Biochemist: The target is a bacterial ABM domain-containing protein: MAILMIHDVSDGRLAEYDRVIKALEAAGQGNPPGRLSHVAARKGDGYLVVDVWESQEAFDRFGQTLVPLLEQAGGRVPTPQIHPVHNVIKGA

The starting antibody Fv, numbered sequentially along each chain: VH: EVKLLESGGGLVQPGGSLKLSCAASGFNFRYSNMNWVRQAPGKGLEWIGEISYNGKTINYTPSLKDKFIISRDNAKNTLYLQMIKVRSEDTALYYCVRTAIWTHAIYSWGQGTLVTVSA VL: QAVVTQESALTTSPGETVTLTCRSSTGAVTDGQYTNWVQEKPDHLFTGLIGGVGSRLPGVPARFSGSLIGDKAALTITGAQTEDEAIYFCALVNDGIYVFGGGTKLTVL

Modelled complex:
């Protein structure tokens, strides 16, 4: 069962997001197994991340890689919103 | 292979104290939430509490808050339960349980260690 | 503190579909609460079945599924097998507090 994950990081900055993405890429996790899509967008003074994961297990496993990198970036480890996916429609 | 091995159970007199341990291997202990759950003889499961991966957040069943102290040593991959002024109703199997940081999914259970409180 | 209520016992037959339920004393179970389903077999062998937002955990047979039905969490076993005879606990998670139900003894005859 696919899941939707939302990080709404109102106290975060895109420069911090970029550092975490680069750290993930350096660790070979730029395209982690089971992440079907990743979108980051500017929102006010912070940013919003929306992921679709093929399974909750894949997302839970990825957390073991992501959390250390978020801590190393000096930020809090935010609590994501997590929902079961009802439908996915891909663009052309 | 994930392994959760509880130890430190045994016979204890009412009013005594006891410290249980859970040795963990086969997963990233430092980045997992850890729990204690107990089962009294012939009874259901009772969640005691959860300690976050970094040890900064500890939640307890409210009625059990003053009876137990949960701690962890991430350098030793070990979870602890300090039992305080035990009573006969604390007789149970005590289980170490691994949960996911964000989804709270219960991924792994230990075999339990028996605590018997007897005069 | 919430009280979580399950059926005390249910009986089914091999090949039948059976649904176990899990109710909270504080109101409807919603997808804003995380739900776990755990199987207990002799002697005190506990296995997680369903966790989080209703996902089947690794290695769990496809006949097990979690859902929300009305105001309750539900575990459905589609095509029950004799080895499914066990005690099934649900746990509801709210604000980092887990509350287990009393467990349902499932008999498969």
């Amino acid at each position: 069962m696919a899941i939707l994950m939302i990080h709404d990081v109102s106290d975060g900055r895109l420069a911090e997001y970029d550092r975490v993405i680069k750290a993930l890429e350096a660790a070979g996790q730029g395209n982690p197994p089971g992440r079907l899509s990743h979108v980051a967008a500017r929102k006010g003074d912070g940013y919003l991340v929306v992921d679709v994961w093929e399974s909750q297990e894949a997302f839970d496993r990825f957390g073991q890689t992501l959390v250390p990198l978020l801590e190393q970036a000096g930020g809090r480890v935010p609590t994501p919103q997590i929902h079961p996916v009802h439908n996915v429609i891909k663009g052309a | 292979e994930v392994k959760l091995l509880e130890s430190g159970g045994g016979l204890v007199q009412p009013g005594g104290s006891l410290k249980l341990s859970c040795a963990a291997s086969g997963f990233n202990f430092r980045y997992s939430n850890m729990n204690w759950v107990r089962q009294a003889p012939g009874k259901g499961l009772e969640w005691i509490g959860e300690i976050s991966y970094n040890g900064k957040t500890i939640n307890y069943t409210p009625s059990l808050k003053d009876k137990f102290i949960i701690s962890r040593d991430n350098a030793k991959n070990t979870l602890y339960l300090q039992m305080i002024k035990v009573r006969s109703e604390d007789t149970a199997l005590y289980y170490c349980v691994r949960t996911a940081i964000w989804t709270h999914a219960i991924y792994s259970w230990g075999q339990g260690t028996l605590v018997t409180v007897s005069a | 503190q919430a009280v979580v209520t399950q059926e005390s016992a249910l009986t089914t037959s091999p090949g039948e579909t059976v649904t176990l339920t899990c109710r909270s004393s504080t109101g409807a179970v919603t997808d804003g609460q995380y739900t776990n389903w755990v199987q207990e077999k002799p002697d005190h062998l506990f296995t997680g079945l369903i966790g989080g937002v209703g996902s089947r955990l690794p290695g769990v047979p496809a006949r097990f599924s979690g859902s929300l039905i009305g105001d309750k969490a539900a575990l459905t076993i589609t095509g029950a097998q004799t080895e499914d005879e066990a005690i099934y606990f649900c746990a509801l998670v709210n604000d980092g507090i887990y509350v287990f139900g009393g467990g349902t003894k499932l008999t498969v005859l």

All structures and binding effects here are computed, not measured.

What does the swap heavy R30->K in CDR-H1 do?

Structural biologist: Predicted binding is about the same. Arginine forms a salt bridge with target E71, while lysine makes no steady contact, so that bridge seems dispensable. We keep arginine.

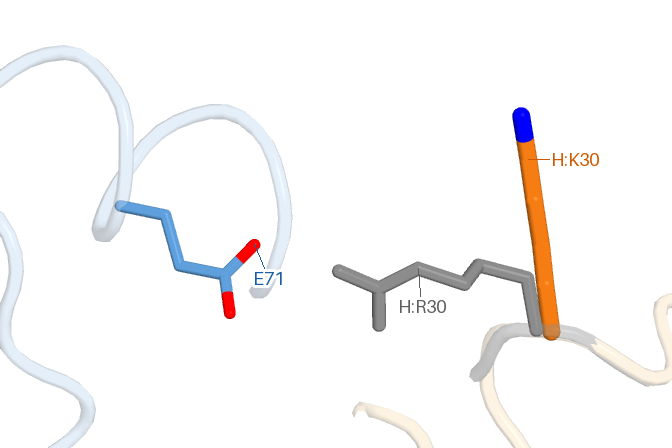
Heavy R30->K near target E71, with the old side chain gray, the new one orange and target residues blue. These views use one predicted model apiece and draw its polar contacts as dashes; only those that persist from model to model count as bonds in the text.

Biochemist: And heavy T103->N, in CDR-H3?

Structural biologist: It is far less likely to bind, by the model. Threonine packs against target Q56, F59 and D60 and hydrogen-bonds to D60. With asparagine, the complex cannot be placed reliably. Threonine's compact pairing of methyl and hydroxyl probably matters, and it stays.

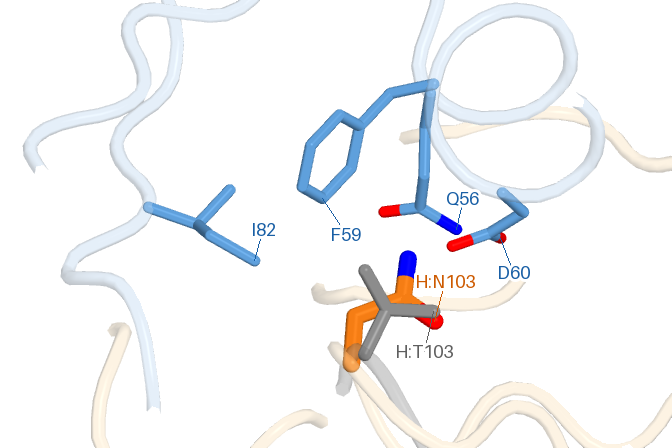
Heavy T103->N laid onto the earlier design's pose, with target Q56, F59, D60 and I82.

Biochemist: What about light P58->Q, in CDR-L2?

Structural biologist: The predicted binding hardly moves. Both residues rest against target E57, so this contact apparently doesn't need proline's ring. The starting design remains the current lead.

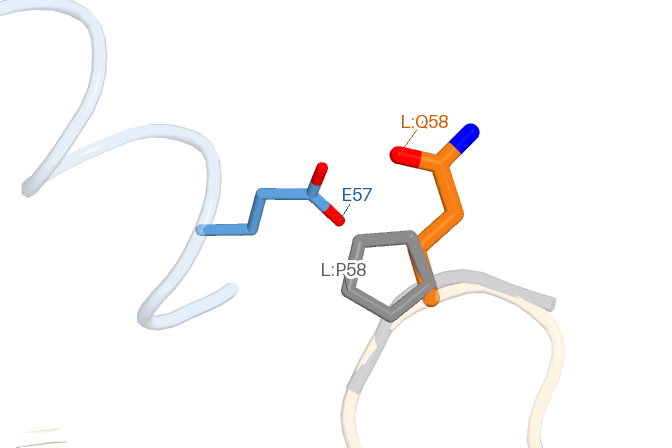
Light P58->Q beside target E57.

Biochemist: In the same loop, light G52->N?

Structural biologist: No real change, by the model. Glycine grazes target Q56, and asparagine also brushes I3, I82 and P84. Meanwhile, light G51 and V53 lose their backbone hydrogen bonds to Q56. The swap isn't kept.

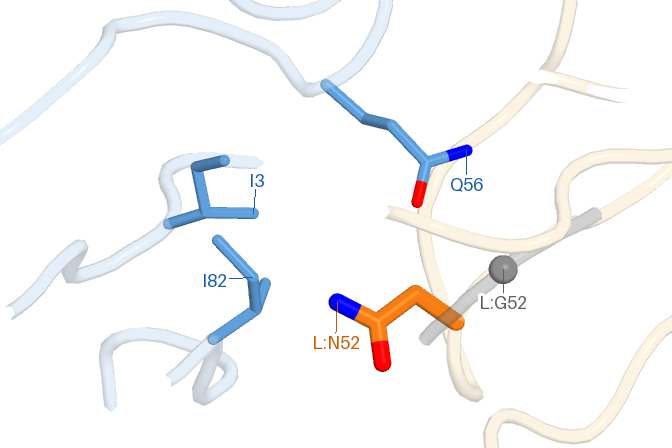
Light G52->N with target I3, Q56 and I82.

Biochemist: How does heavy Y107->H fare in CDR-H3?

Structural biologist: It is about as likely to bind, by the model. Tyrosine packs on target D60 and hydrogen-bonds to it, whereas the shorter histidine hardly reaches it. A new contact between light D31 and target P84 may compensate. Tyrosine stays.

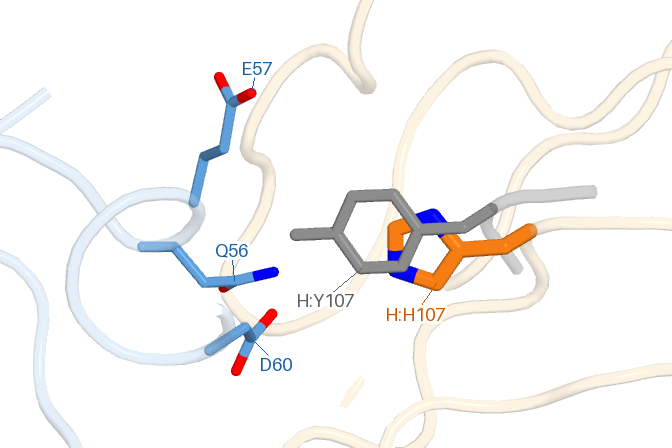
Heavy Y107->H with target Q56, E57 and D60.

Biochemist: And heavy S32->I, in CDR-H1?

Structural biologist: Predicted binding is essentially unchanged. Either residue only skims target Q64, so the added hydrophobic bulk seems to find nothing to cover. We keep serine.

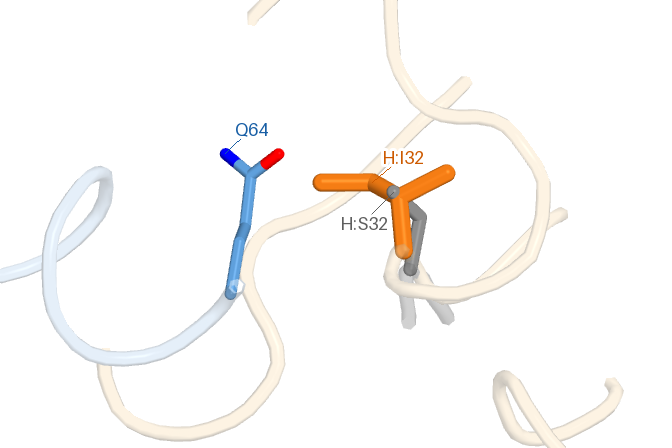
Heavy S32->I near target Q64.

Biochemist: What happens with heavy W102->F, in CDR-H3?

Structural biologist: That is predicted to improve binding. Tryptophan lies against target F59, G63, V67, V77 and P80. Phenylalanine keeps those contacts and adds L66 and P78, suggesting that the smaller, wholly nonpolar ring settles better into this hydrophobic patch. This becomes the current lead.

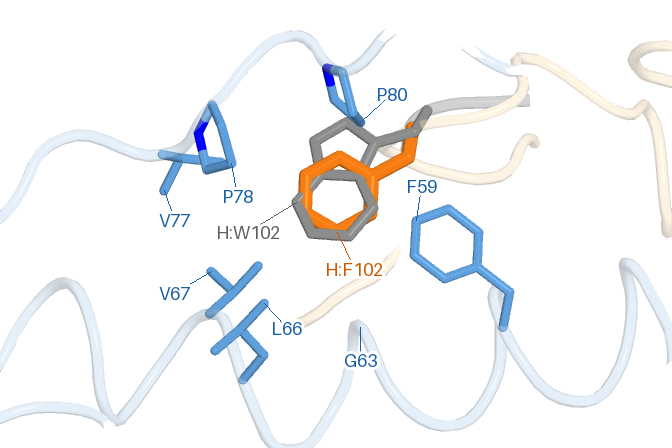
Heavy W102->F among target F59, G63, L66, V67, V77, P78 and P80.

Biochemist: On that background, heavy A105->L?

Structural biologist: The model makes it less likely to bind. Alanine grazes target Q56 and D60, leucine only Q56. Despite some gains elsewhere, heavy A100 and Y107 stop packing on D60, and light G51 loses its backbone bond to Q56. The bulk may displace neighbors, so alanine stays.

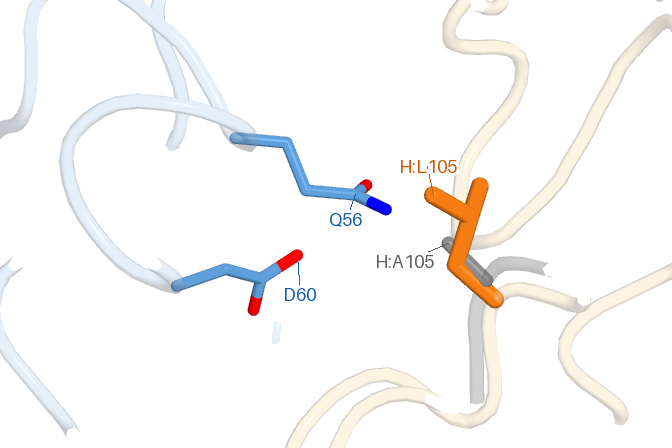
Heavy A105->L near target Q56 and D60.

Biochemist: What about light G51->W, in the framework?

Structural biologist: It is predicted to impair binding severely. Glycine's backbone hydrogen-bonds to target Q56, and the tryptophan variant yields no trustworthy pose. There is probably no room for a large ring so close to the target. Glycine remains.

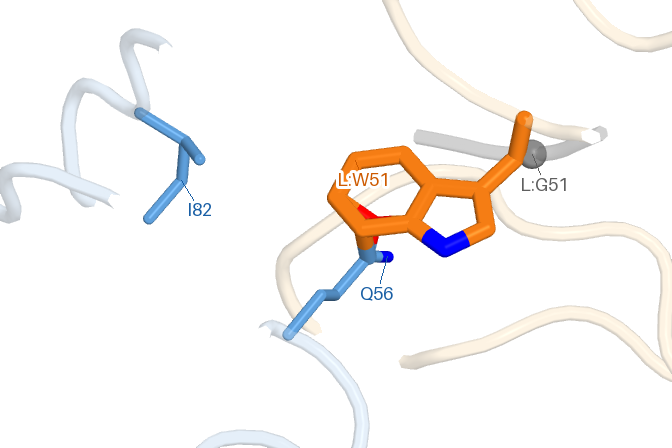
Light G51->W with target Q56 and I82.

Biochemist: And heavy Y53->R, in CDR-H2?

Structural biologist: This variant is less likely to bind, by the model. Tyrosine packs on target V67 and E71 and hydrogen-bonds to E71. Arginine retains V67 and forms a salt bridge with E71, but that apparently cannot replace the ring's packing. We keep tyrosine.

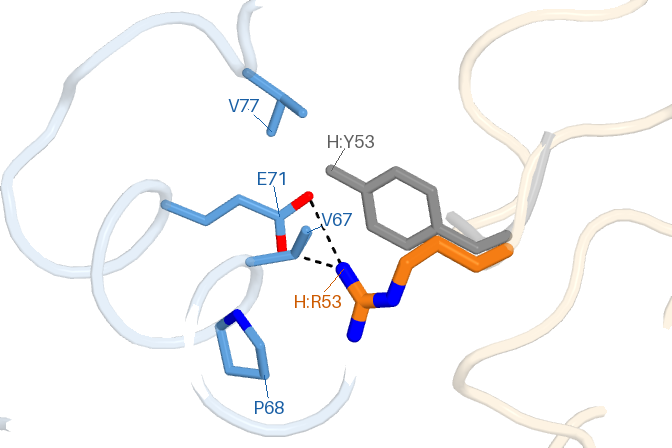
Heavy Y53->R with target V67, P68, E71 and V77.

Biochemist: What does light G52->H do?

Structural biologist: It leaves predicted binding about level. Histidine packs on target I82 and H83, bonds to the I82 backbone, and uses its own backbone to bond to Q56. However, light G51 loses its Q56 bond and heavy F102 leaves target L66. The changes may cancel, and the current lead stands.

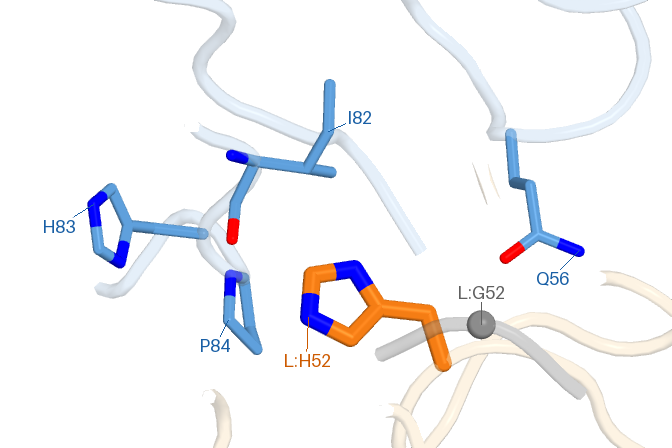
Light G52->H with target Q56, I82, H83 and P84.

Biochemist: And heavy A100->G, in CDR-H3?

Structural biologist: By the model, it is more likely to bind. Alanine packs on target D60, which glycine scarcely touches. Elsewhere, heavy N28 gains packing and a hydrogen bond with target Q64, though heavy F102 leaves target P80. The contacts don't clearly explain the gain; perhaps glycine lets the loop relax. It joins F102 in the current lead.

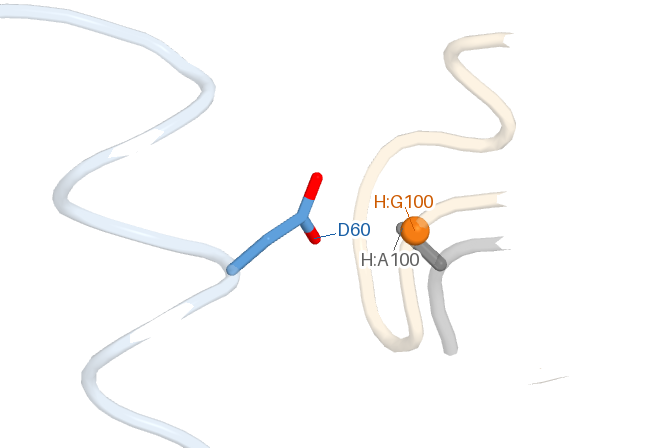
Heavy A100->G beside target D60.

Biochemist: How about heavy Y31->Q, in CDR-H1?

Structural biologist: A large loss of binding is predicted. Tyrosine spans target Q64, V67 and P68, while glutamine holds only Q64. A flexible polar chain seems a poor cover for that nonpolar helical surface. Tyrosine stays.

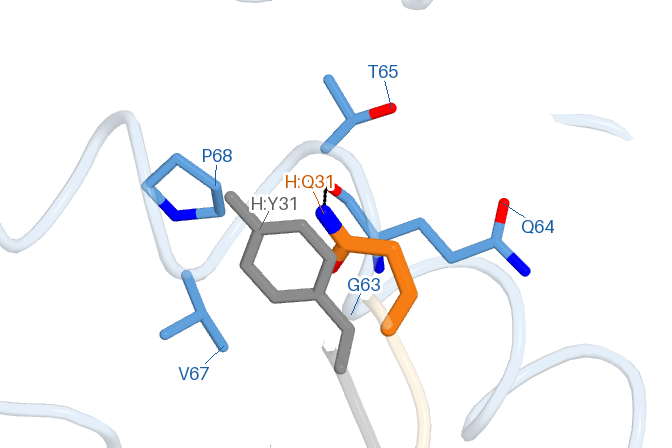
Heavy Y31->Q with target G63, Q64, T65, V67 and P68.

Biochemist: What comes of light V53->Y, in CDR-L2?

Structural biologist: It is predicted to improve binding greatly. Valine sits on the target strand at I82, H83 and P84. Tyrosine packs on I82 and the helical Q56, and its backbone hydrogen-bonds to Q56. Heavy T103 also gains a bond to Q56, and heavy Y31 one to target E71. Bridging strand and helix may steady the interface. This is now the current lead.

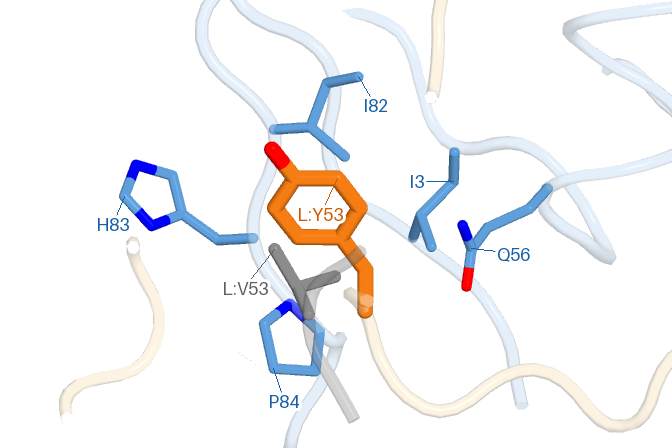
Light V53->Y with target I3, Q56, I82, H83 and P84.

Biochemist: And light Y53->W?

Structural biologist: That is far less likely to bind, by the model. Tryptophan packs on target I3, I82 and P84 but gives up Q56, and heavy T103 loses its Q56 bond and I82 contact. Like valine, it favors the strands, suggesting that engaging Q56 matters more than size. Tyrosine is retained.

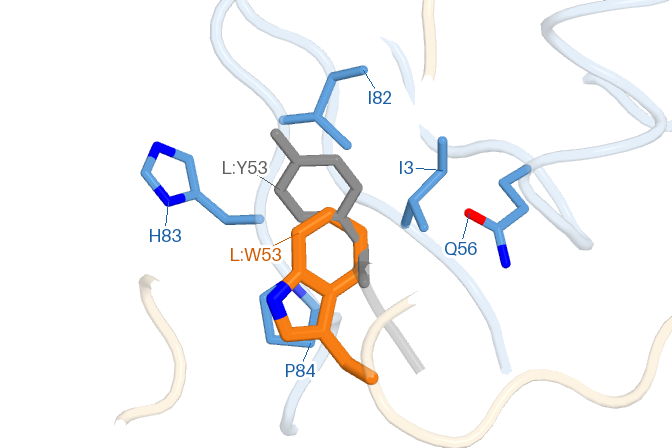
Light Y53->W with target I3, Q56, I82, H83 and P84.

Biochemist: Which design is best overall?

Structural biologist: The one with heavy A100->G/W102->F and light V53->Y. By the model, it is far more likely to bind than the start, and its interface is confidently predicted.

Its sequence is: VH: EVKLLESGGGLVQPGGSLKLSCAASGFNFRYSNMNWVRQAPGKGLEWIGEISYNGKTINYTPSLKDKFIISRDNAKNTLYLQMIKVRSEDTALYYCVRTGIFTHAIYSWGQGTLVTVSA VL: QAVVTQESALTTSPGETVTLTCRSSTGAVTDGQYTNWVQEKPDHLFTGLIGGYGSRLPGVPARFSGSLIGDKAALTITGAQTEDEAIYFCALVNDGIYVFGGGTKLTVL

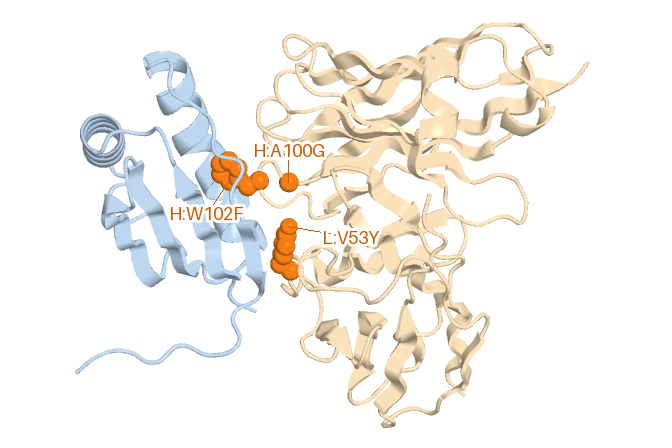
The final complex, with the target pale blue, the binder pale orange and side chains that differ from the start as orange spheres.

Biochemist: So what does this target want from a binder?

Structural biologist: The predictions favor well-fitted aromatic rings: heavy F102 on the hydrophobic patch around target F59 and V67, heavy Y31 and Y53 along the helix near V67, and light Y53 between target Q56 and I82. They also favor threonine at heavy 103, hydrogen-bonding to target Q56 and D60, and small residues at heavy 100, heavy 105 and light 51.

They disfavor tryptophan at heavy 102, light 51 or light 53, and trading heavy Y31 or Y53 for a flexible polar or charged chain. Salt bridges to target E71 appear to offer little, and extra contacts from light 52 bring no predicted gain.